# Single replacements in a helical minibinder against a Pseudomonas ImpA N-terminal domain-containing protein

Target, an ImpA N-terminal domain-containing protein from Pseudomonas: MTALLENQVRIGGDPSGLREFALLRNELAKLTHPACPDVDWAQVEQLSLDLFEKNGADLQTTACFALACSHLRGLEGMAQGLEMIDAVCRAGGGVWPPRVSARLDILGWLFGQWQRVLRSLEVPRSALATLASMDKKLEGLARLLVSQRHEPPVMLQALRQQLGGLMQRLARRTQPDGRPPVTSPTPALTPSVPVVIVPIEPSPERTPECLPAGALVRKRTLFWWLLGVGAVIALTCGGWWWV

Starting design, a 64-residue minibinder: SREAREAIREILQEAMEELDLMIFMLQMEQSASRGDPELREALERVMERLRRIRRALARIRRAL

Folding the sequences together gives this model.
């Protein structure tokens, strides 16, 4: 057994009553925070694992885990996360959330986030086999969704196109003569200068909005801001066309 | 031109990624609001409007 996830996925139900879910939600809320604070991906991974133990695997938690894996371990973590996503999607009935539209939205989000992660990764030619394996799994997942009479998320196809383009570029490069990648980090690039000694530990106090546990932003204020952002996007792309 | 089309595709991709993030976070919030049916319905209405915008952006992106 090369991966514990491959044979050990217990399907869970609604995780939202667990403390670990609230903590996971609070950490991921940083993704929408205007100050863009760093997400602690190791904590996201650990909270997800705790939820798998207590609740079993639901698709929402599995997607958070898969994204954390990719941030922590790059392409290999992404491949690991994709294996778990595939296992959960193939497990059959009882996968939470129960609404298909919610599950498709979660997948679309994950694959969109993975496209961002891939754009930031430096992928060596040695990863061609991993990329091909991931593309094959994504193809299988798309077929699974079609067989269940669902349209695969647009971001699934977009991710596959990104992987295909990357594989094609890596295959077209001159055959390396076995040298280490030129992109091996030159340690001279590391700023050992303490210019970046912004003491993060004393800074947490500046988020003293002692939010009640749960950190629920004002219910109506969040909706108002989200609607405003959506309106700006619509005006930018096609505001002349009316509704 | 090809360059302008590619730039527009990239902008649409980023906008769709932001919409998907908003929908995902709203789903997490909706999950956490089991005891508040008015909030759950309000969250669902917002998500549906975002899905419509996402579908429109996807159509534009396909058409170039």
């Amino acid at each position: 057994m090369t991966a514990l996830l491959e044979n050990q996925v217990r399907i869970g139900g609604d995780p939202s009553g667990l403390r670990e879910f609230a903590l996971l939600r609070n950490e991921l809320a940083k993704l929408t925070h205007p100050a863009c604070p760093d997400v602690d991906w190791a904590q996201v991974e650990q909270l997800s694992l705790d939820l798998f133990e207590k609740n079993g695997a639901d698709l929402q938690t599995t997607a958070c885990f898969a994204l954390a894996c990719s941030h922590l371990r790059g392409l290999e973590g992404m491949a690991q996360g994709l294996e778990m996503i595939d296992a959960v999607c193939r497990a059959g009935g009882g996968v939470w959330p129960p609404r298909v539209s919610a599950r498709l939205d979660i997948l679309g989000w994950l694959f969109g986030q993975w496209q961002r992660v891939l754009r930031s990764l430096e992928v060596p030619r040695s990863a061609l086999a991993t990329l091909a394996s991931m593309d094959k799994k994504l193809e299988g997942l798309a077929r699974l969704l079609v067989s269940q009479r669902h349209e695969p998320p647009v971001m699934l196809q977009a991710l596959r196109q990104q992987l295909g383009g990357l594989m094609q570029r890596l295959a077209r490069r001159t055959q390396p003569d076995g040298r280490p990648p030129v992109t091996s980090p030159t340690p001279a690039l590391t700023p050992s200068v303490p210019v970046v000694i912004v003491p993060i530990e004393p800074s947490p106090e500046r988020t003293p909005e002692c939010l009640p546990a749960g950190a629920l932003v004002r219910k109506r204020t969040l909706f108002w801001w989200l609607l405003g952002v959506g309106a700006v996007i619509a005006l930018t792309c096609g505001g002349w066309w009316w509704v | 031109s090809r360059e302008a089309r590619e730039a527009i595709r990239e902008i649409l991709q980023e906008a769709m990624e932001e919409l998907d993030l908003m929908i995902f976070m709203l789903q997490m919030e909706q999950s956490a609001s089991r005891g508040d049916p008015e909030l759950r319905e309000a969250l669902e209405r917002v998500m549906e409007r975002l899905r419509r915008i996402r579908r429109a952006l996807a159509r534009i992106r396909r058409a170039l």

The site is mostly helical. It combines a nonpolar surface, including target L28, L31, I106, W109 and M155, with the acidic D105 and the basic R25, R99, R116 and R119. The binder lays helix 1 along this surface, while helix 2 reaches target R99 and D105.

Every structure and binding outcome here comes from computation, not experiment. Each candidate makes one replacement in the running best, initially the starting design, and is compared with it.

## 1. Q27H

Here Q27H is examined, and predicted binding to the target is enhanced by it. Binder Q27, on helix 1, rests against target A102 and hydrogen-bonds to D105. Histidine keeps both interactions and also lies against D105, with some movement of the binder. Its flat, less flexible ring plausibly fills the space better while still supplying a hydrogen-bond donor to the carboxylate. Q27H is carried forward.

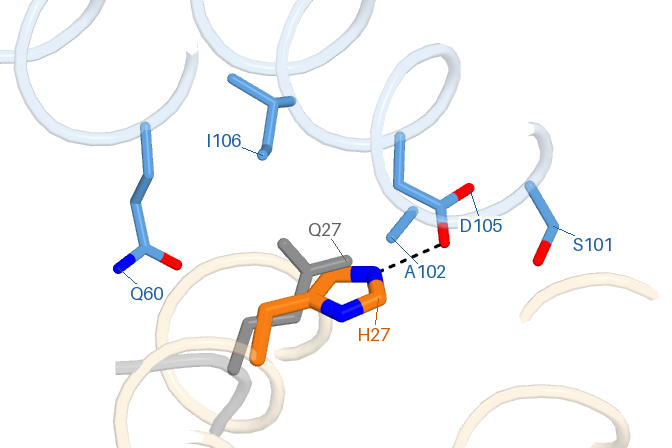
Q27H near target Q60, S101, A102, D105 and I106, with the old side chain gray, the new one orange and target residues blue. Here and below, any dashes link polar atoms that lie close in one sampled model; the discussion ignores those that don't recur across predictions.

## 2. L21F

Introducing L21F is predicted to lower binding sharply. On helix 1, binder L21 fits against target L31, T32 and W109. Phenylalanine reaches the same residues, but the binder repositions. Binder F24 picks up target L28 and binder S31 hydrogen-bonds to Q60, while the Q13 hydrogen bond to target Q115, the E17 packing against target R116 and the E18 salt bridge to R116 disappear. The ring is probably too bulky, displacing the helix from its polar partners. Leucine stays.

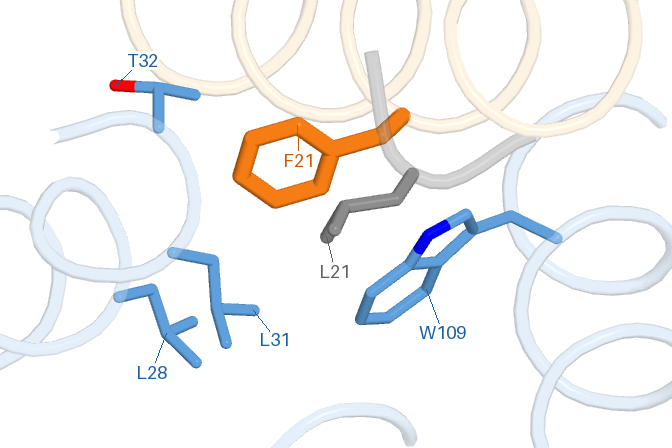
L21F with target L28, L31, T32 and W109.

## 3. R45Y

Of the two, the running best and the R45Y variant, neither is predicted to be the better binder. Position 45, on helix 2, makes no lasting contact with the target as either arginine or tyrosine. Although the binder moves, exchanging a charge for a ring apparently matters little without a partner. R45 is retained.

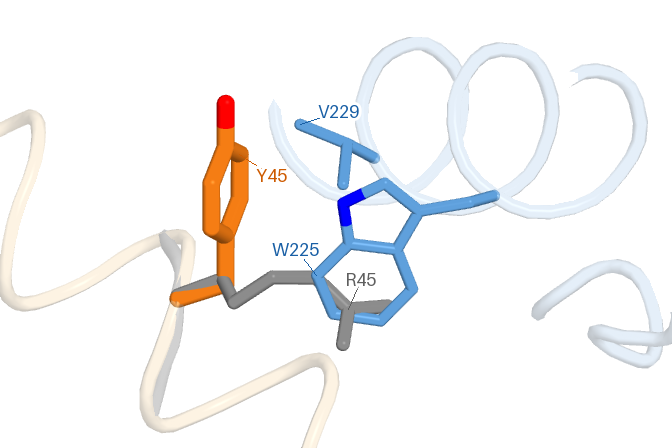
R45Y with target W225 and V229, the old binder superimposed on the new pose.

## 4. D20N

Binding is evaluated for D20N, which helps in the prediction. Binder D20, on helix 1, lies against target W109. Asparagine keeps that contact and adds G108. As the binder adjusts, its S31 leaves target W96, and its R51 stops packing against D105 but keeps the salt bridge. The two side chains are nearly equal in size, so the likely benefit is removal of a charge that is costly to shield from water beside an aromatic ring. D20N joins Q27H in the running best.

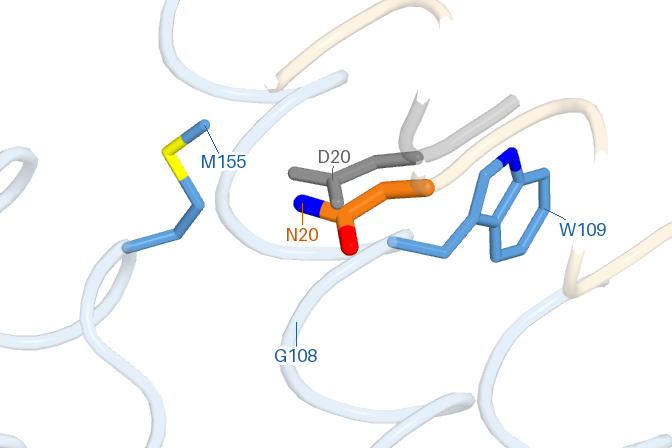
D20N with target G108, W109 and M155.

## 5. Q30K

There is reason to expect that Q30K makes binding neither stronger nor weaker. Binder Q30, late in helix 1, has no persistent partner on the target. In a shifted arrangement, lysine puts a positive charge near target R99. That proximity could be repulsive, but both side chains are flexible and water may screen them. The replacement is not kept.

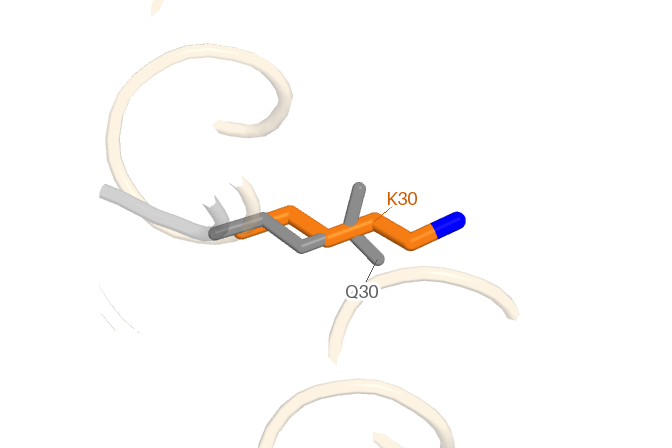
Q30K, with no target residue close enough to be drawn.

## 6. R51Q

In the modelled complex, R51Q is an affinity-neutral change. Binder R51, on helix 2, forms a salt bridge with target D105. Glutamine offers a hydrogen bond to the same residue, and the binder moves. A neutral donor seems sufficient, perhaps because binder H27 and R54 also engage D105 in the running best. R51 remains.

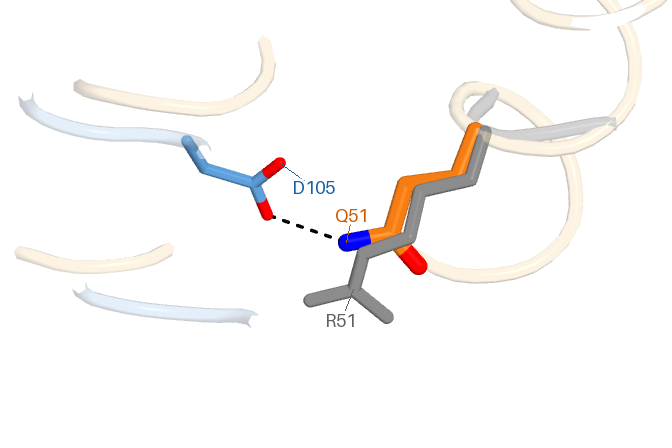
R51Q with target D105, the old binder overlaid on the new pose.

## 7. Q13M

Here Q13M is examined, and computed binding is essentially unaffected. Binder Q13, on helix 1, hydrogen-bonds to target Q115 and touches M155. Methionine gives up the hydrogen bond but keeps the M155 contact, and binder E17 also reaches M155 after the helix resettles. Nonpolar contact may compensate for the lost polar one. The running best is unchanged.

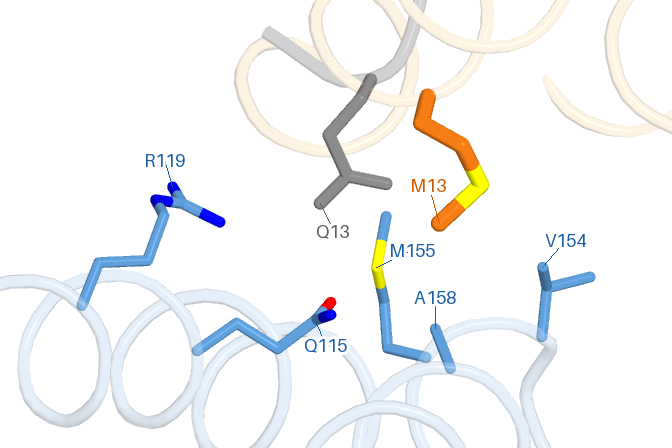
Q13M with target Q115, R119, V154, M155 and A158.

## 8. F24T

Introducing F24T is expected to lower binding. Binder F24, on helix 1, nestles among target Q60, C64, I106 and W109, whereas threonine reaches only W109. The binder shifts, bringing its M28 against target Q60. Binder H27 loses A102 and D105, hydrogen bond included, and meets target W96 and P97 instead. The small, polar side chain probably leaves the pocket underfilled and the neighboring helical turn poorly positioned. Phenylalanine stays.

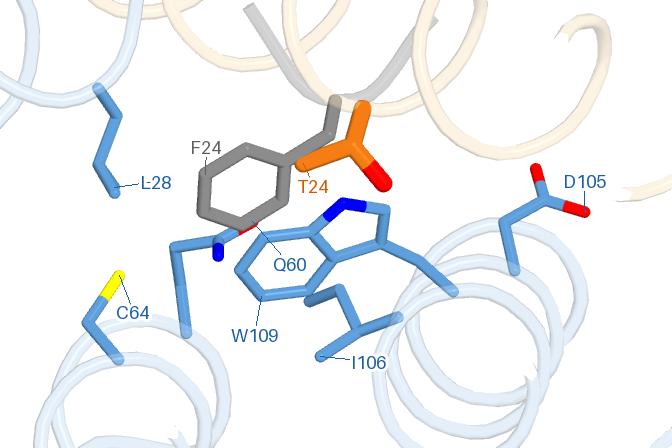
F24T with target L28, Q60, C64, D105, I106 and W109.

## 9. N20K

Of the running best and the N20K variant, the better predicted binder is the running best, by a wide margin. Lysine keeps target W109 but trades G108 for M155, and the binder is displaced. Binder Q13 loses target Q115 and M155, and binder E17 no longer lies against R116. New contacts from binder M28 to target L24 and Q60, and from binder S31 to W96, evidently do not compensate.

Both aspartate and lysine fare worse than asparagine here, suggesting that the position suits a compact, uncharged residue. Lysine's length may add to the penalty. N20 is retained.

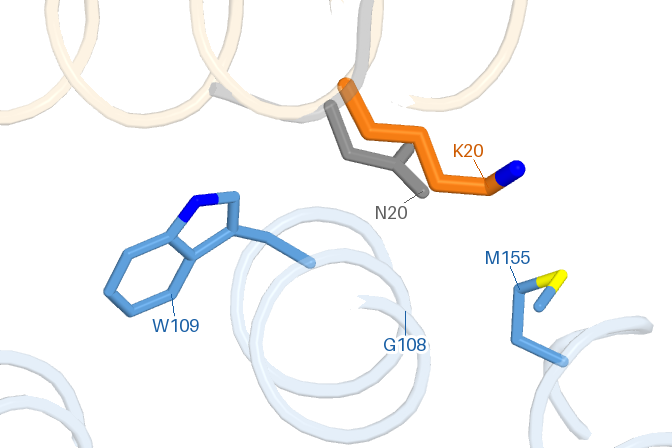
N20K with target G108, W109 and M155.

## 10. E14V

Binding is evaluated for E14V, which neither helps nor hurts in the model. Binder E14, on helix 1, only grazes target R116, and valine holds no consistent contact. The binder stays in place, with its S31 regaining target W96. This glutamate appears to add little to the pairing of binder E17 and E18 with R116. E14V is not adopted.

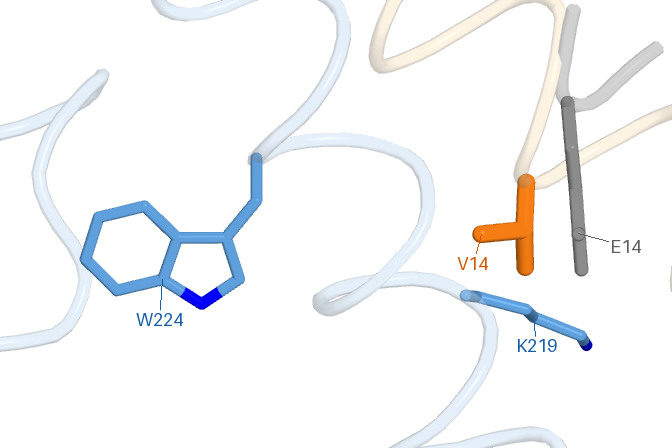
E14V with target K219 and W224.

## 11. R51Y

R51Y is expected to make binding neither stronger nor weaker. Tyrosine exchanges the salt bridge to target D105 for a hydrogen bond and direct packing. Elsewhere, binder M28 gains target Q60, binder S31 gains W96 and binder R61 gains V154, without net benefit. Arginine, glutamine and tyrosine can all donate a hydrogen bond to D105, which may explain their equivalence. Arginine stays.

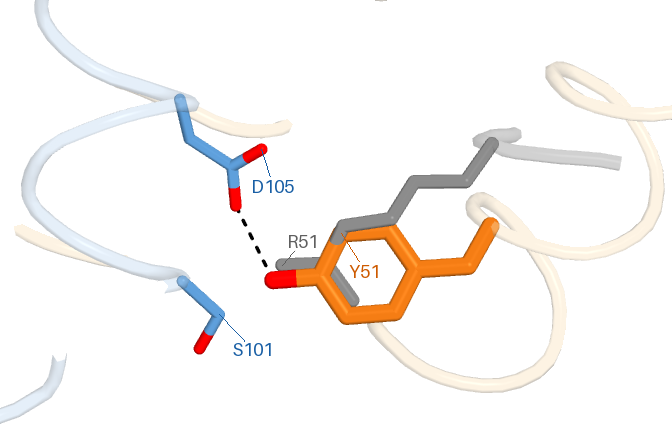
R51Y with target S101 and D105.

## 12. R61Y

For the binder in complex with the target, R61Y is predicted to be affinity-neutral. Binder R61, near the end of helix 2, just brushes target A158. Tyrosine settles against target V154 and hydrogen-bonds to Q161. With the accompanying movement, binder R62 forms a salt bridge to target E151, while binder Q13 loses M155. The gains at the edge of the site may be too exposed to outweigh that loss. The replacement is set aside.

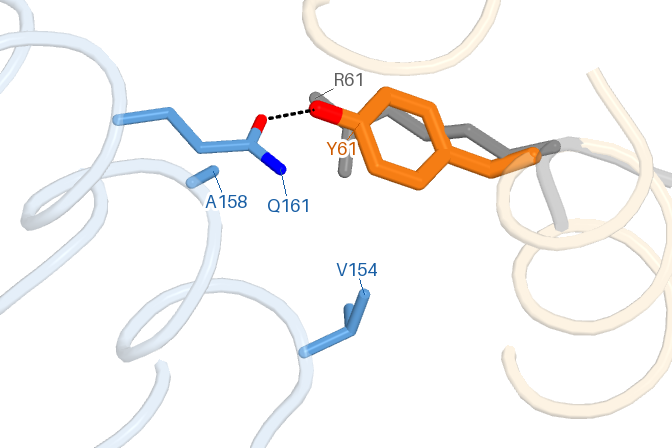
R61Y with target V154, A158 and Q161, the old binder superimposed on the new pose.

## 13. I11E

Here I11E is examined, and predicted binding is about the same. Neither isoleucine nor glutamate at this helix 1 position stays in touch with the target, although the binder's placement changes. The new charge can presumably remain in water. I11 is kept.

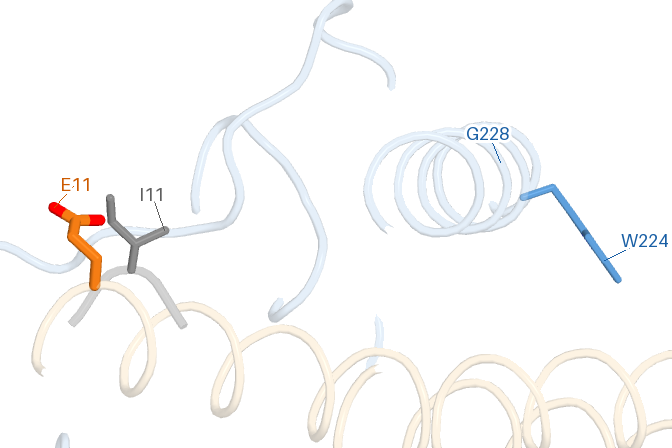
I11E with target W224 and G228.

## 14. E17Q

Introducing E17Q is predicted to leave binding intact. Binder E17, on helix 1, lies against target G112 and R116 and forms salt bridges with R116 and R119. Glutamine keeps the packing, adds M155 and hydrogen-bonds to target Q115 and R116. The binder moves, and its R34 comes to rest against target S16. Hydrogen bonds and added packing appear to substitute for the charge pairs. The running best keeps E17.

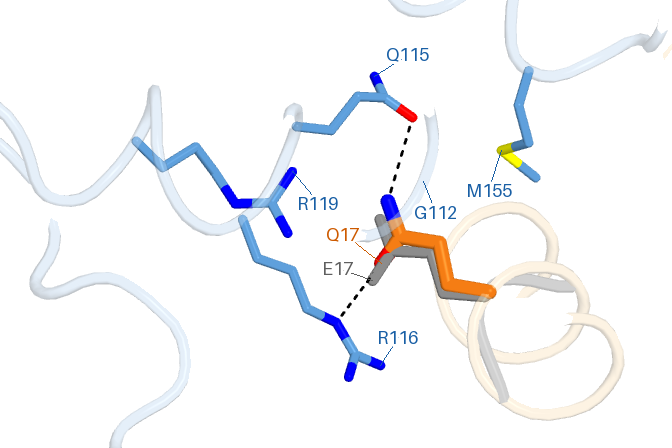
E17Q with target G112, Q115, R116, R119 and M155, the old binder overlaid on the new pose.

## 15. M28I

Between the running best and the M28I variant, neither emerges as the better binder in the computation. Binder M28, on helix 1, contacts target F21, R25 and L28. Isoleucine keeps F21 and R25 but exchanges L28 for Q60, and binder M25 loses target A29 as the helix shifts. This patch seems to accept either nonpolar shape. M28 remains.

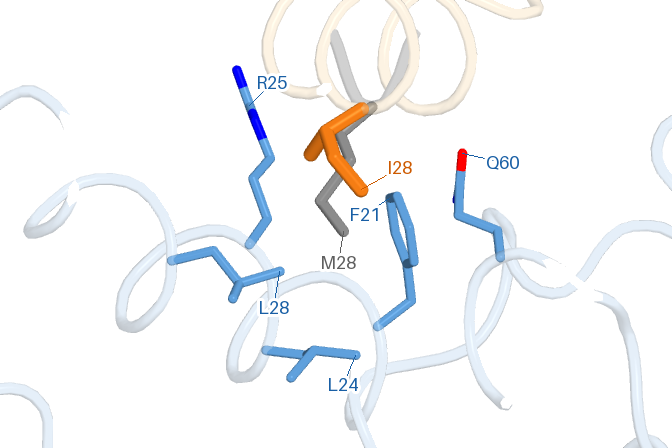
M28I with target F21, L24, R25, L28 and Q60.

## 16. I11L

Binding is evaluated for I11L, which is predicted neither to help nor to hurt. In a changed placement, leucine reaches target L227, where isoleucine has no regular partner. The contact lies outside the main site and probably buries little surface. As glutamate is also tolerated, position 11 appears to contribute little. I11L is not carried forward.

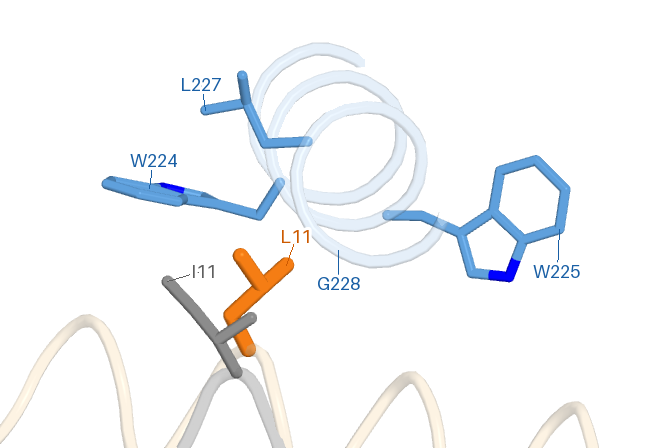
I11L with target W224, W225, L227 and G228.

## 17. L57F

There is reason to expect that L57F makes binding no stronger and no weaker. Position 57, on helix 2, lacks a stable target contact with either side chain. The binder moves and its S31 touches target W96, but the larger ring apparently finds no useful surface. L57 stays.

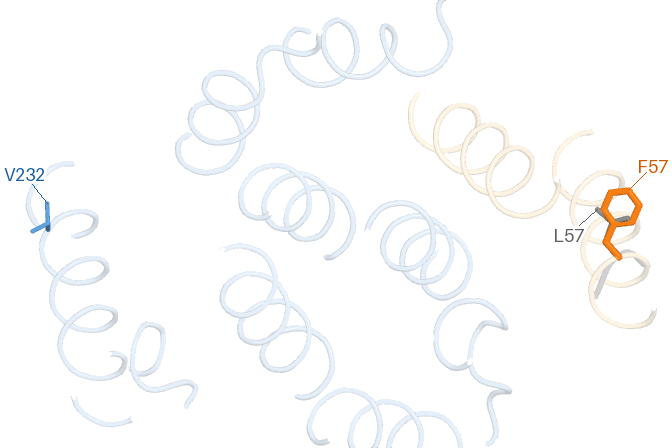
L57F with target V232.

## Final design and preferences of the target

The best design overall is D20N/Q27H. Its predicted binding is far better than that of the starting design, and its interface is modelled with confidence.

Final sequence: SREAREAIREILQEAMEELNLMIFMLHMEQSASRGDPELREALERVMERLRRIRRALARIRRAL

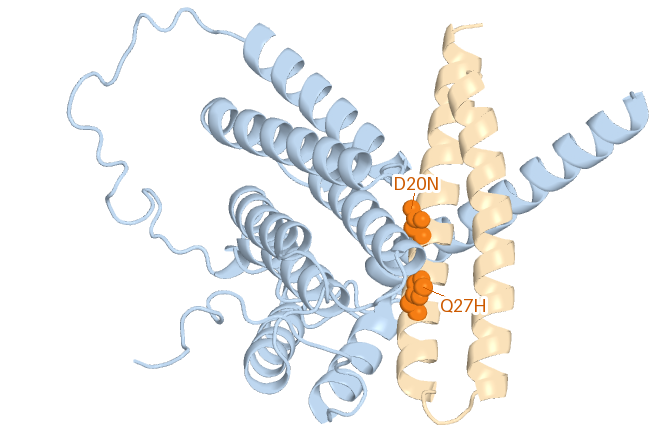
The whole final complex, with the target pale blue, the binder pale orange and the side chains that differ from the start as orange spheres.

The predictions favor a close-fitting stretch of helix 1 around target W109 and D105, carried by binder positions 20, 21, 24 and 27. Position 20 prefers a compact, neutral amide against target G108 and W109. Position 21 favors leucine against target L31, T32 and W109, and position 24 a large aromatic among target Q60, C64, I106 and W109. At position 27, histidine is favored for combining packing with a hydrogen bond to target D105.

The surrounding positions are more permissive. Binder 17 accepts an acid or an amide beside target R116, 13 accepts glutamine or methionine, 28 either methionine or isoleucine, and 51 each tested donor to D105. The salt bridges from binder E18, E29, R34, E44 and R54 are not tested individually. The replacements tried at binder 11, 14, 30, 45, 57 and 61 bring no predicted gain, even where they add contacts.

The predictions argue against a charge at binder position 20, especially lysine, an aromatic ring at 21 and a small polar residue at 24.